Designing a minibinder against a DUF4440 domain-containing protein

A tryptophan on a strand of the target lies beside a helix bearing small and aliphatic side chains, a lysine and an aspartate. Together they form the site for a 71-residue minibinder. The target is a DUF4440 domain-containing protein from Novosphingobium sp. 9U, possibly just one domain of it.

Target sequence: MIDAAAALIAKPLVDQFAASWNTHKLIGFDAIFWPDSTFIHRGGDLINGGVEIRNYHSKLHTDPFFATSRLVLTIERARQLAPNVVLVTVRSPAWLGPKQSVEVGSRPTFVITRKNSSWRIAFCQNTELERARQATDDLGLGTQVQR

Starting binder: SEEERARIRAGVRDLMLISGDNEEYLLDAMEEYLTDEQIKDALRAIAEDPDDDDEEIKEKARRLLERVEAR

Co-folded model of the target and the binder:
């Protein structure tokens, strides 16, 4: 279920995440995270801090496989847990490589919080979908696909 | 319900504050989750709120409302 008011709050942040990824320079990426935010990437490592989250993704995009990729984020679920707290579940397919021929996917969860009338991402857990992992393993690309 | 309408109005207002000047994006984002009637209701409520003194957001709501009504 998608609560419309919660989705309206989350939508610009979720869209900016994808837009920033797709610049491959991560332009605008740190503006959508609080400075003390946490990100757990597809491989399970915990990254603390908005700057550190951007730097991780900037380094990832130095690899040509990611530098030519395309990412789409679509809200699957949205709930307002409290006046200042929105929880969303997002579906996040990506197409990697120079021809964007390797499809991977995740289902990240975002916790979005309000401080002083501003909303930003406070936490993201980026869960990898088993089906996408299995597809890359079946093609022998598992060591190339960063988590 | 009245509570749901108030939450939608607040959500639309927050979207407008976060997203800045891109009116096409704003309308597309609203249309993804709201009916045209819900969009018009929220924009009108923002534009006509006597307790809201942010004239910039109220003018933006009027412009967006005109665009929705023109379609």
């Amino acid at each position: 279920m998608i609560d419309a008011a919660a989705a309206l709050i989350a939508k610009p942040l979720v869209d900016q995440f994808a837009a920033s990824w797709n610049t491959h320079k991560l332009i605008g990426f740190d503006a959508i995270f609080w400075p003390d935010s946490t990100f757990i990437h597809r491989g399970g490592d915990l990254i603390n801090g908005g700057v550190e989250i951007r730097n991780y993704h900037s380094k990832l995009h130095t690899d040509p496989f990611f530098a030519t990729s395309r990412l789409v984020l679509t809200i699957e679920r949205a709930r307002q847990l409290a006046p200042n707290v929105v929880l969303v579940t997002v579906r996040s397919p990506a197409w990697l490589g120079p021809k964007q021929s390797v499809e991977v996917g995740s289902r990240p969860t975002f916790v979005i919080t309000r401080k002083n009338s501003s909303w930003r991402i406070a936490f993201c857990q980026n869960t990898e979908l088993e089906r996408a992992r299995q597809a890359t393993d079946d093609l022998g690309l598992g060591t190339q696909v960063q988590r | 319900s009245e509570e749901e309408r108030a939450r939608i109005r607040a959500g639309v207002r927050d979207l407008m504050l976060i997203s800045g000047d891109n009116e096409e994006y704003l309308l597309d984002a609203m249309e993804e989750y709201l009916t045209d009637e819900q969009i018009k209701d929220a924009l009108r409520a923002i534009a006509e709120d006597p307790d809201d003194d942010d004239e910039e957001i109220k003018e933006k709501a009027r412009r967006l409302l005109e665009r929705v009504e023109a379609r």

Every structure and every effect on binding here comes from computation, not measurement. Each design is built on the baseline, the best binder so far, and compared with it. Mutations are always in the binder.

1. What do p.Asp14Glu and p.Ala29Val do together? Asp14, in the binder's first helix, hydrogen-bonds to and rests against target Trp119, while Ala29, in its second, touches target Lys11. The design is a better predicted binder, and both mutations enter the baseline. Glu14 still lies against Trp119, though the hydrogen bond and binder Ile18's contact with that ring drop out. Val29 may cover more of Lys11's aliphatic stem, but neither mutation can be credited alone.

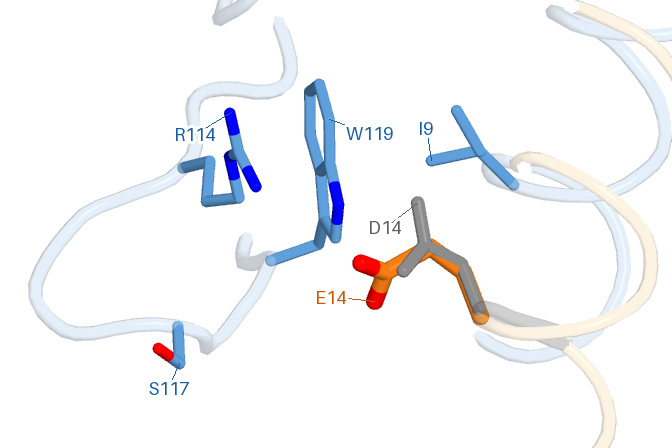
Close-up of p.Asp14Glu with target Ile9, Arg114, Ser117 and Trp119, showing the old side chain in gray, the new in orange and target residues in blue. Here and below, any dashes link polar atoms that lie close in one sampled model; only those that persist from model to model count as bonds in the text.

2. How does the binder respond to p.Ile18Trp with p.Tyr33Ala? First-helix Ile18 touches target Pro12, and second-helix Tyr33 spreads across target Ile2, Ala4, Ala7 and Lys11. Predicted binding is far weaker. No reliable complex emerges, so new contacts cannot be read. Alanine gives up a broad ring surface and tryptophan may crowd Pro12; either could be responsible.

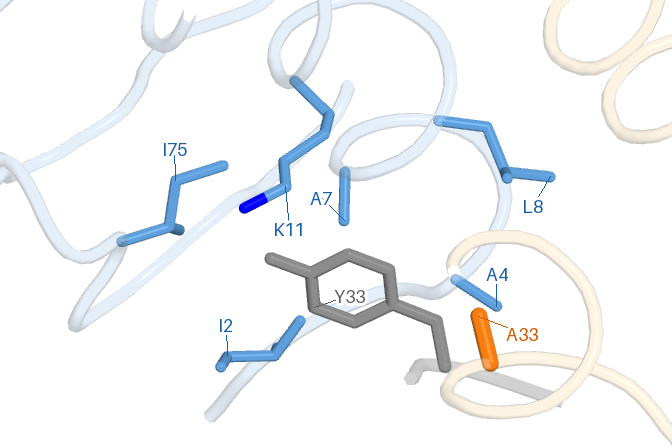
Close-up of p.Tyr33Ala with target Ile2, Ala4, Ala7, Leu8, Lys11 and Ile75.

3. What happens with p.Tyr25Phe alone? Tyr25, in the binder's second helix, leans on target Asp15 and hydrogen-bonds to it. The design is predicted to bind far more weakly, and its placement is uncertain. Phenylalanine lacks only the hydroxyl, which suggests that this hydrogen-bond donor helps fix the binder beside the carboxylate.

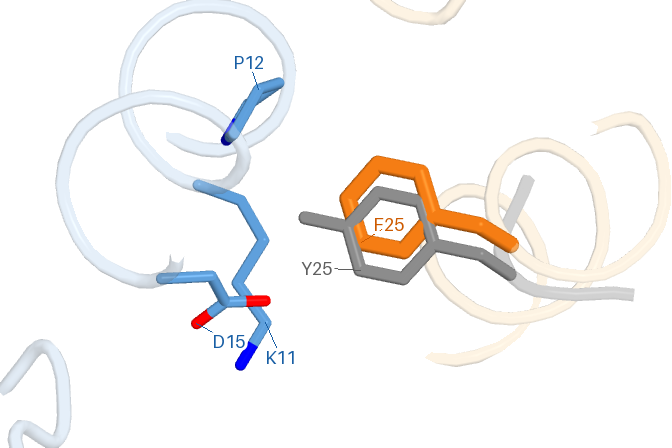
Close-up of p.Tyr25Phe with target Lys11, Pro12 and Asp15.

4. What if p.Arg7Phe accompanies p.Tyr25Phe? First-helix Arg7 forms a salt bridge with target Asp3 and touches target Ala5, while Tyr25 bonds to target Asp15. This is a far poorer predicted binder, without a dependable pose. Both aspartates lose their polar partners, but p.Tyr25Phe is so costly by itself that little can be learned about position 7.

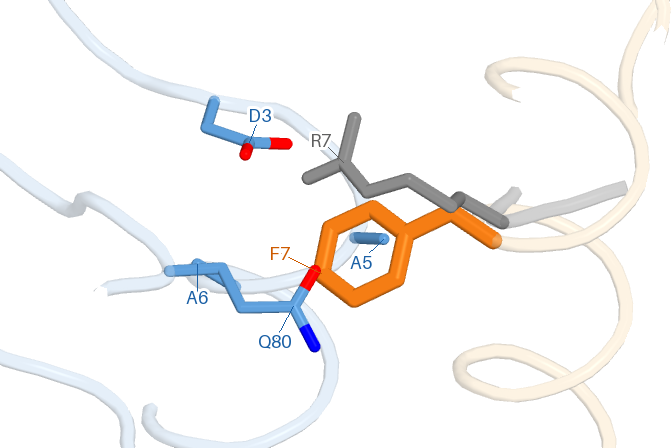
Close-up of p.Arg7Phe with target Asp3, Ala5, Ala6 and Gln80.

5. How does p.Arg7Ala fare with p.Leu34Pro? Arg7 pairs with target Asp3, and Leu34, in the loop after the binder's second helix, contacts target Leu8. Predicted binding is much weaker, and the model cannot place the binder with confidence. Alanine cannot make a salt bridge, while proline shortens a nonpolar side chain and constrains the backbone. Their effects cannot be separated.

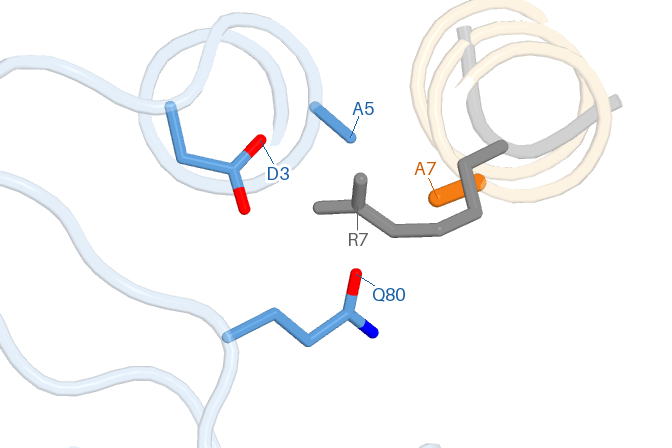
Close-up of p.Arg7Ala with target Asp3, Ala5 and Gln80.

6. What follows from p.Gly11Ile and p.Tyr25His? Gly11, in the binder's first helix, just grazes target Ala5, Leu8 and Ile9, and Tyr25 engages target Asp15. The pair is predicted to bind far more weakly, with no trustworthy arrangement. Isoleucine may not fit where the helices approach closely, and histidine, though able to donate a hydrogen bond, has less reach than tyrosine.

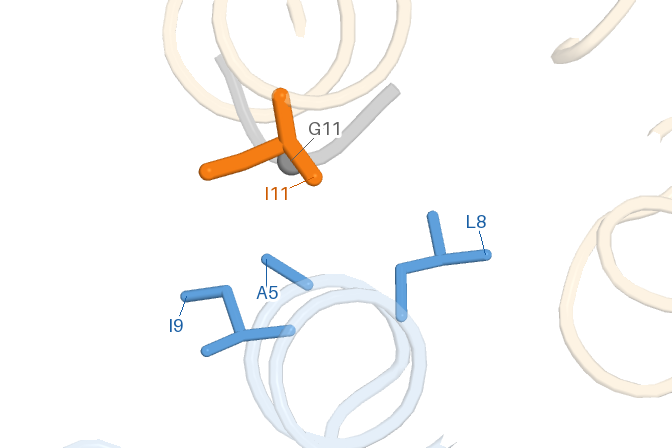
Close-up of p.Gly11Ile with target Ala5, Leu8 and Ile9.

7. What is the effect of p.Arg7Lys plus p.Tyr33Trp? Arg7 meets target Asp3 and Ala5, while Tyr33 covers the target patch from Ile2 to Lys11. The result is a much poorer predicted binder whose position is unresolved. The mutations preserve a positive charge and an aromatic ring, so shape may matter at one or both sites: lysine lacks arginine's flat, multi-donor tip, and tryptophan is bulkier than tyrosine.

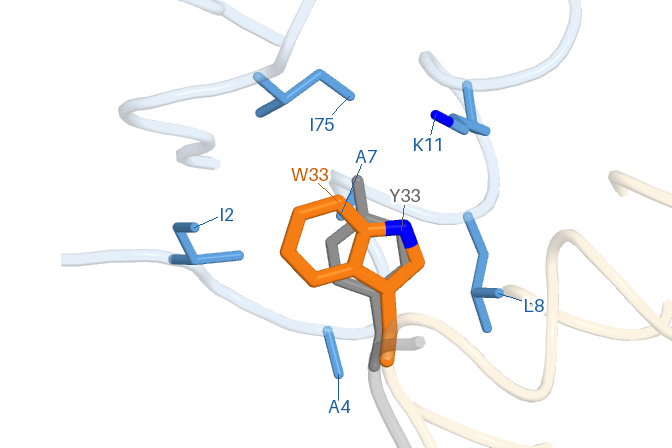
Close-up of p.Tyr33Trp with target Ile2, Ala4, Ala7, Leu8, Lys11 and Ile75.

8. What comes of combining p.Leu15Tyr with p.Tyr25Phe? First-helix Leu15 sits against target Pro12, and Tyr25 bonds to target Asp15. Predicted binding is weaker. Tyr15 reaches target Leu8 as well as Pro12, but Phe25 hardly meets Asp15. Binder Glu14 and Ile18 gain target Ile9, and Ile18 regains Trp119, while the binder's Arg7 salt bridge and its Tyr33 and Leu34 contacts with target Lys11 and Leu8, respectively, disappear. The drop is smaller than with p.Tyr25Phe alone, so the added ring may partly compensate.

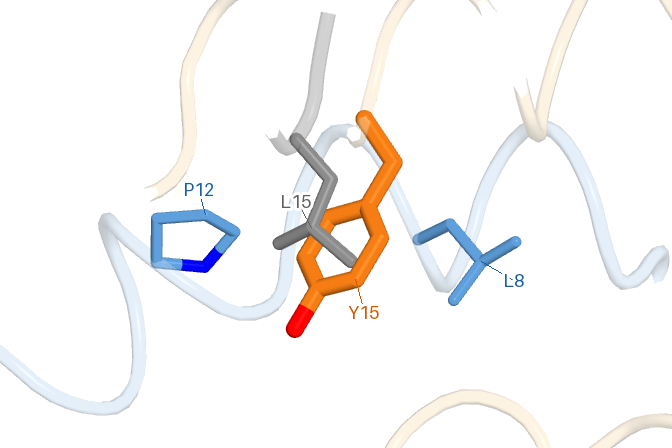
Close-up of p.Leu15Tyr with target Leu8 and Pro12.

9. Does p.Asp52Glu make a difference? Asp52 lies in a binder loop and has no consistent contact with the target. Predicted binding is essentially unchanged, and the baseline keeps aspartate. Glu52 finds no partner either, as is reasonable for a mutation that preserves charge away from the interface.

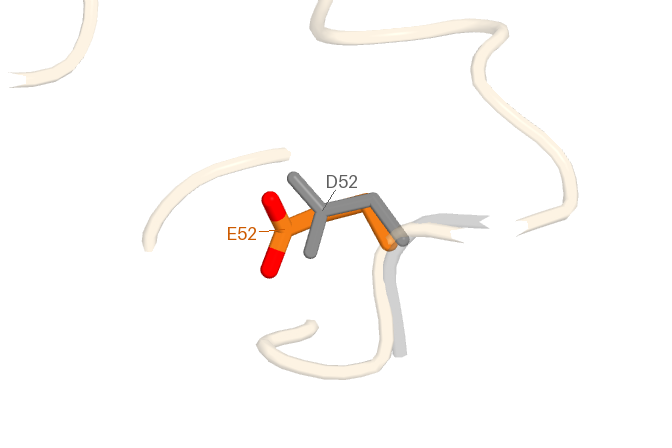
Close-up of p.Asp52Glu, with no target residue near enough to draw.

10. Where do p.Ile8Leu and p.Met30Val lead? Binder Ile8, in the first helix, brushes target Ala5 and Leu8, and binder Met30, in the second, brushes that same leucine. The design is predicted to bind much more weakly. It adopts a different pose, with its new Leu8 against target Leu81 and its Val30 glancing off target Val85 and Val111. The original residues may help set the spacing of the binder's helices, despite their light target contacts.

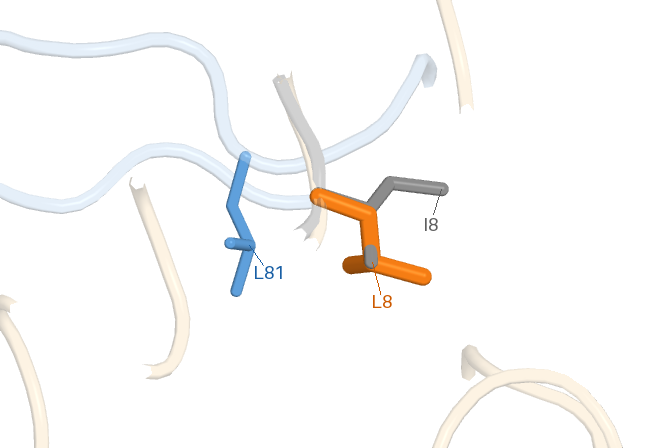
Close-up of p.Ile8Leu with target Leu81, the baseline binder overlaid on this design's pose.

11. How do p.Glu14Leu and p.Tyr25Leu affect the complex? Glu14 rests on target Trp119, and Tyr25 hydrogen-bonds to target Asp15. Predicted binding is far weaker, and no convincing pose is found. Leucine offers Asp15 no donor, which fits the other losses at position 25 and leaves the effect of Leu14 unknown.

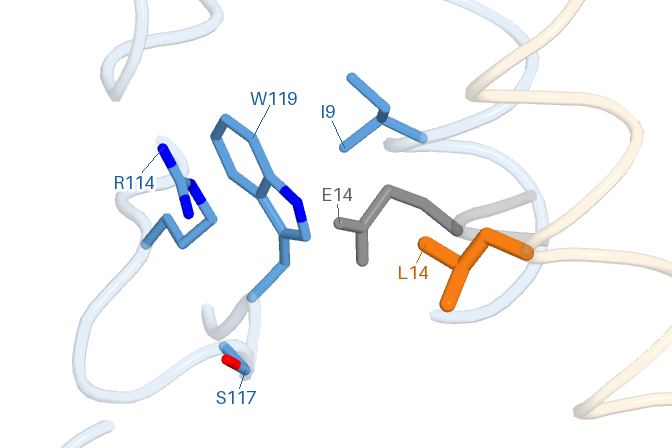
Close-up of p.Glu14Leu with target Ile9, Arg114, Ser117 and Trp119.

12. What about p.Gly11Trp with p.Tyr33Glu? Gly11 skims target Ala5, Leu8 and Ile9, while Tyr33 lies over target Ile2, Ala4, Ala7 and Lys11. This design is a far poorer predicted binder and has no well-defined placement. Tryptophan probably needs more room than glycine leaves. Glutamate could in principle pair with Lys11, but it also puts charge on a largely nonpolar patch.

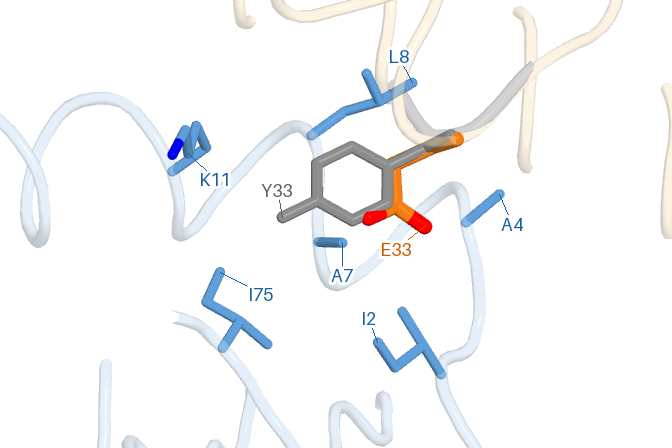
Close-up of p.Tyr33Glu, overlaid on the baseline pose, with target Ile2, Ala4, Ala7, Leu8, Lys11 and Ile75.

13. What do p.Arg9Ala and p.Glu24Asp change? Neither Arg9, in the binder's first helix, nor Glu24, in its second, keeps a regular target contact. The design is predicted to bind more tightly, so both mutations join the baseline. The new residues also stay clear of the target, but binder Glu14 now touches target Ile9, and binder Leu15 reaches target Leu8. A subtle repositioning of the first helix is plausible, though the contacts do not show which mutation would cause it.

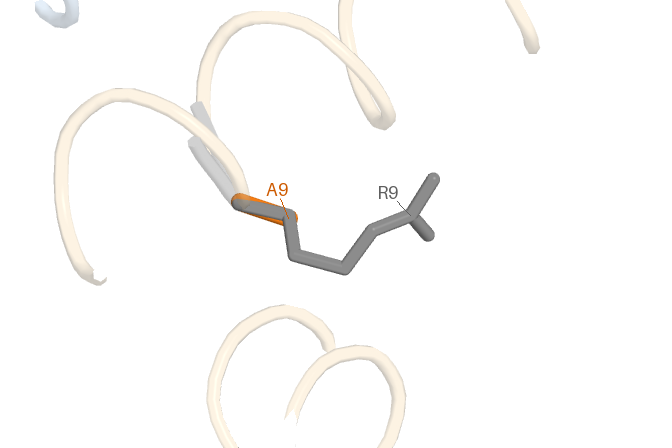
Close-up of p.Arg9Ala, with no target residue within drawing range.

14. How does p.Leu15Val combine with p.Val29Met? Leu15 spans target Leu8 and Pro12, and Val29 touches target Lys11. Predicted binding is much weaker. Met29 adds a contact with Pro12, but Val15 retains only Leu8. Binder Glu14 loses target Ile9 and a hydrogen bond to target Trp119 that is present in the current baseline. The shorter valine, the longer methionine or both may unseat the first helix.

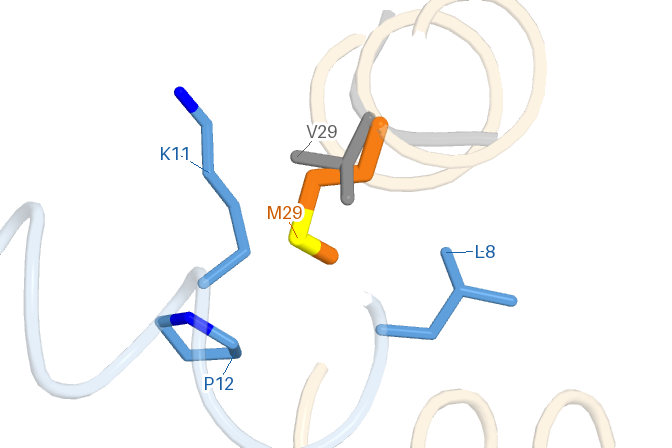
Close-up of p.Val29Met with target Leu8, Lys11 and Pro12.

15. What does p.Leu26Gln do? Leu26, in the binder's second helix, makes no lasting contact with the target. Predicted binding is stronger, and the mutation is carried into the baseline. Gln26 has no steady target partner either, but binder Ile18 gains target Leu13. The benefit belongs to this single mutation and appears indirect, perhaps through altered packing between the binder's helices.

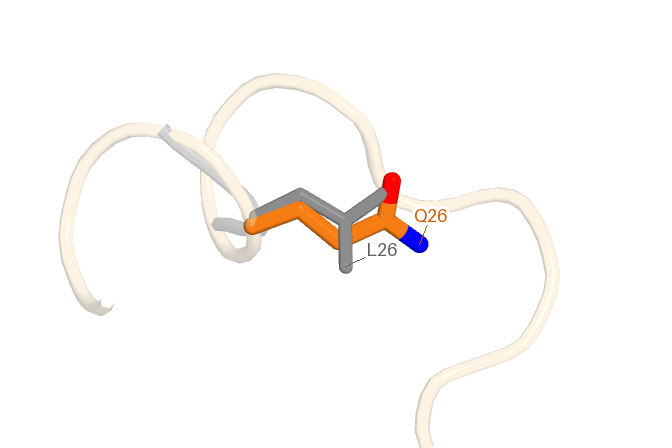
Close-up of p.Leu26Gln, with no target residue close enough to show.

16. What results from p.Val12Leu and p.Leu15Ile? In the binder's first helix, Val12 lightly touches target Leu8, and Leu15 contacts both Leu8 and target Pro12. The design is a far poorer predicted binder. Leu12 now presses on Leu8 and Ile15 keeps both partners, yet binder Glu14 loses target Ile9 and its hydrogen bond to target Trp119, and binder Tyr25 loses Pro12. Extra bulk at 12 or branching near the backbone at 15 may displace neighboring contacts.

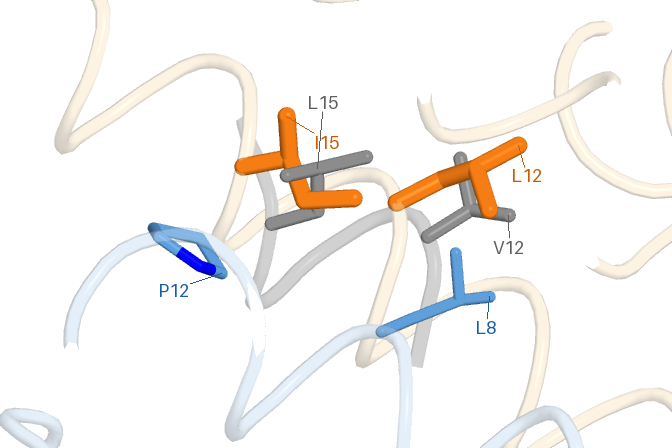
Close-up of p.Leu15Ile and p.Val12Leu with target Leu8 and Pro12.

The best binder overall is design 15, which carries p.Arg9Ala, p.Asp14Glu, p.Glu24Asp, p.Leu26Gln and p.Ala29Val. It is predicted to bind far more tightly than the starting binder, with a confidently modelled interface.

Final binder: SEEERARIAAGVRELMLISGDNEDYQLDVMEEYLTDEQIKDALRAIAEDPDDDDEEIKEKARRLLERVEAR

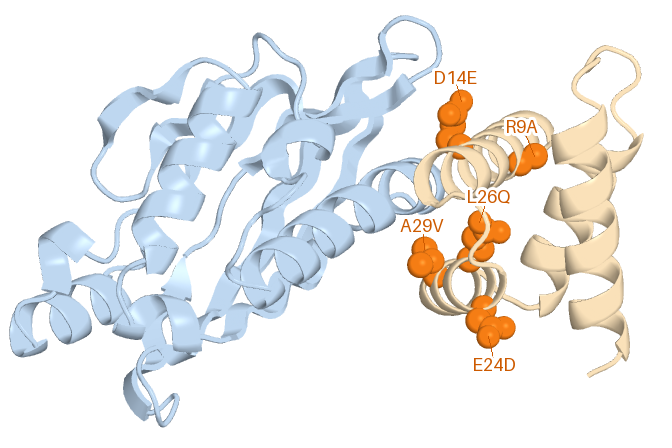
The whole final complex, with the target in pale blue, the binder in pale orange and side chains that differ from the start as orange spheres.

The predictions favor a closely fitted nonpolar center with polar partners around it. In the binder, Leu15 and Leu34 cover target Leu8, Leu15 also meets Pro12, and Ile18 spans target Ile9, Pro12, Leu13 and Trp119. Binder Tyr33 lies across target Ile2, Ala7 and Lys11, with binder Val29 against that lysine's stem. Among the polar contacts, the clearest preference is for tyrosine at binder position 25, donating to target Asp15. The favored design also pairs binder Arg7 with target Asp3 and Gln80, binder Glu14 with target Trp119, and binder Glu32 with target Lys11.

The predictions argue against removing the Tyr25 hydroxyl. Less certainly, because these mutations come in pairs, they discourage bulk at binder positions 11, 12 and 18, valine or isoleucine at 15, and replacement of Arg7, Tyr33, Leu34 or the Ile8 and Met30 pair. They also favor exploring positions without direct target contact, such as 9, 24 and 26, where mutations may help the interface settle.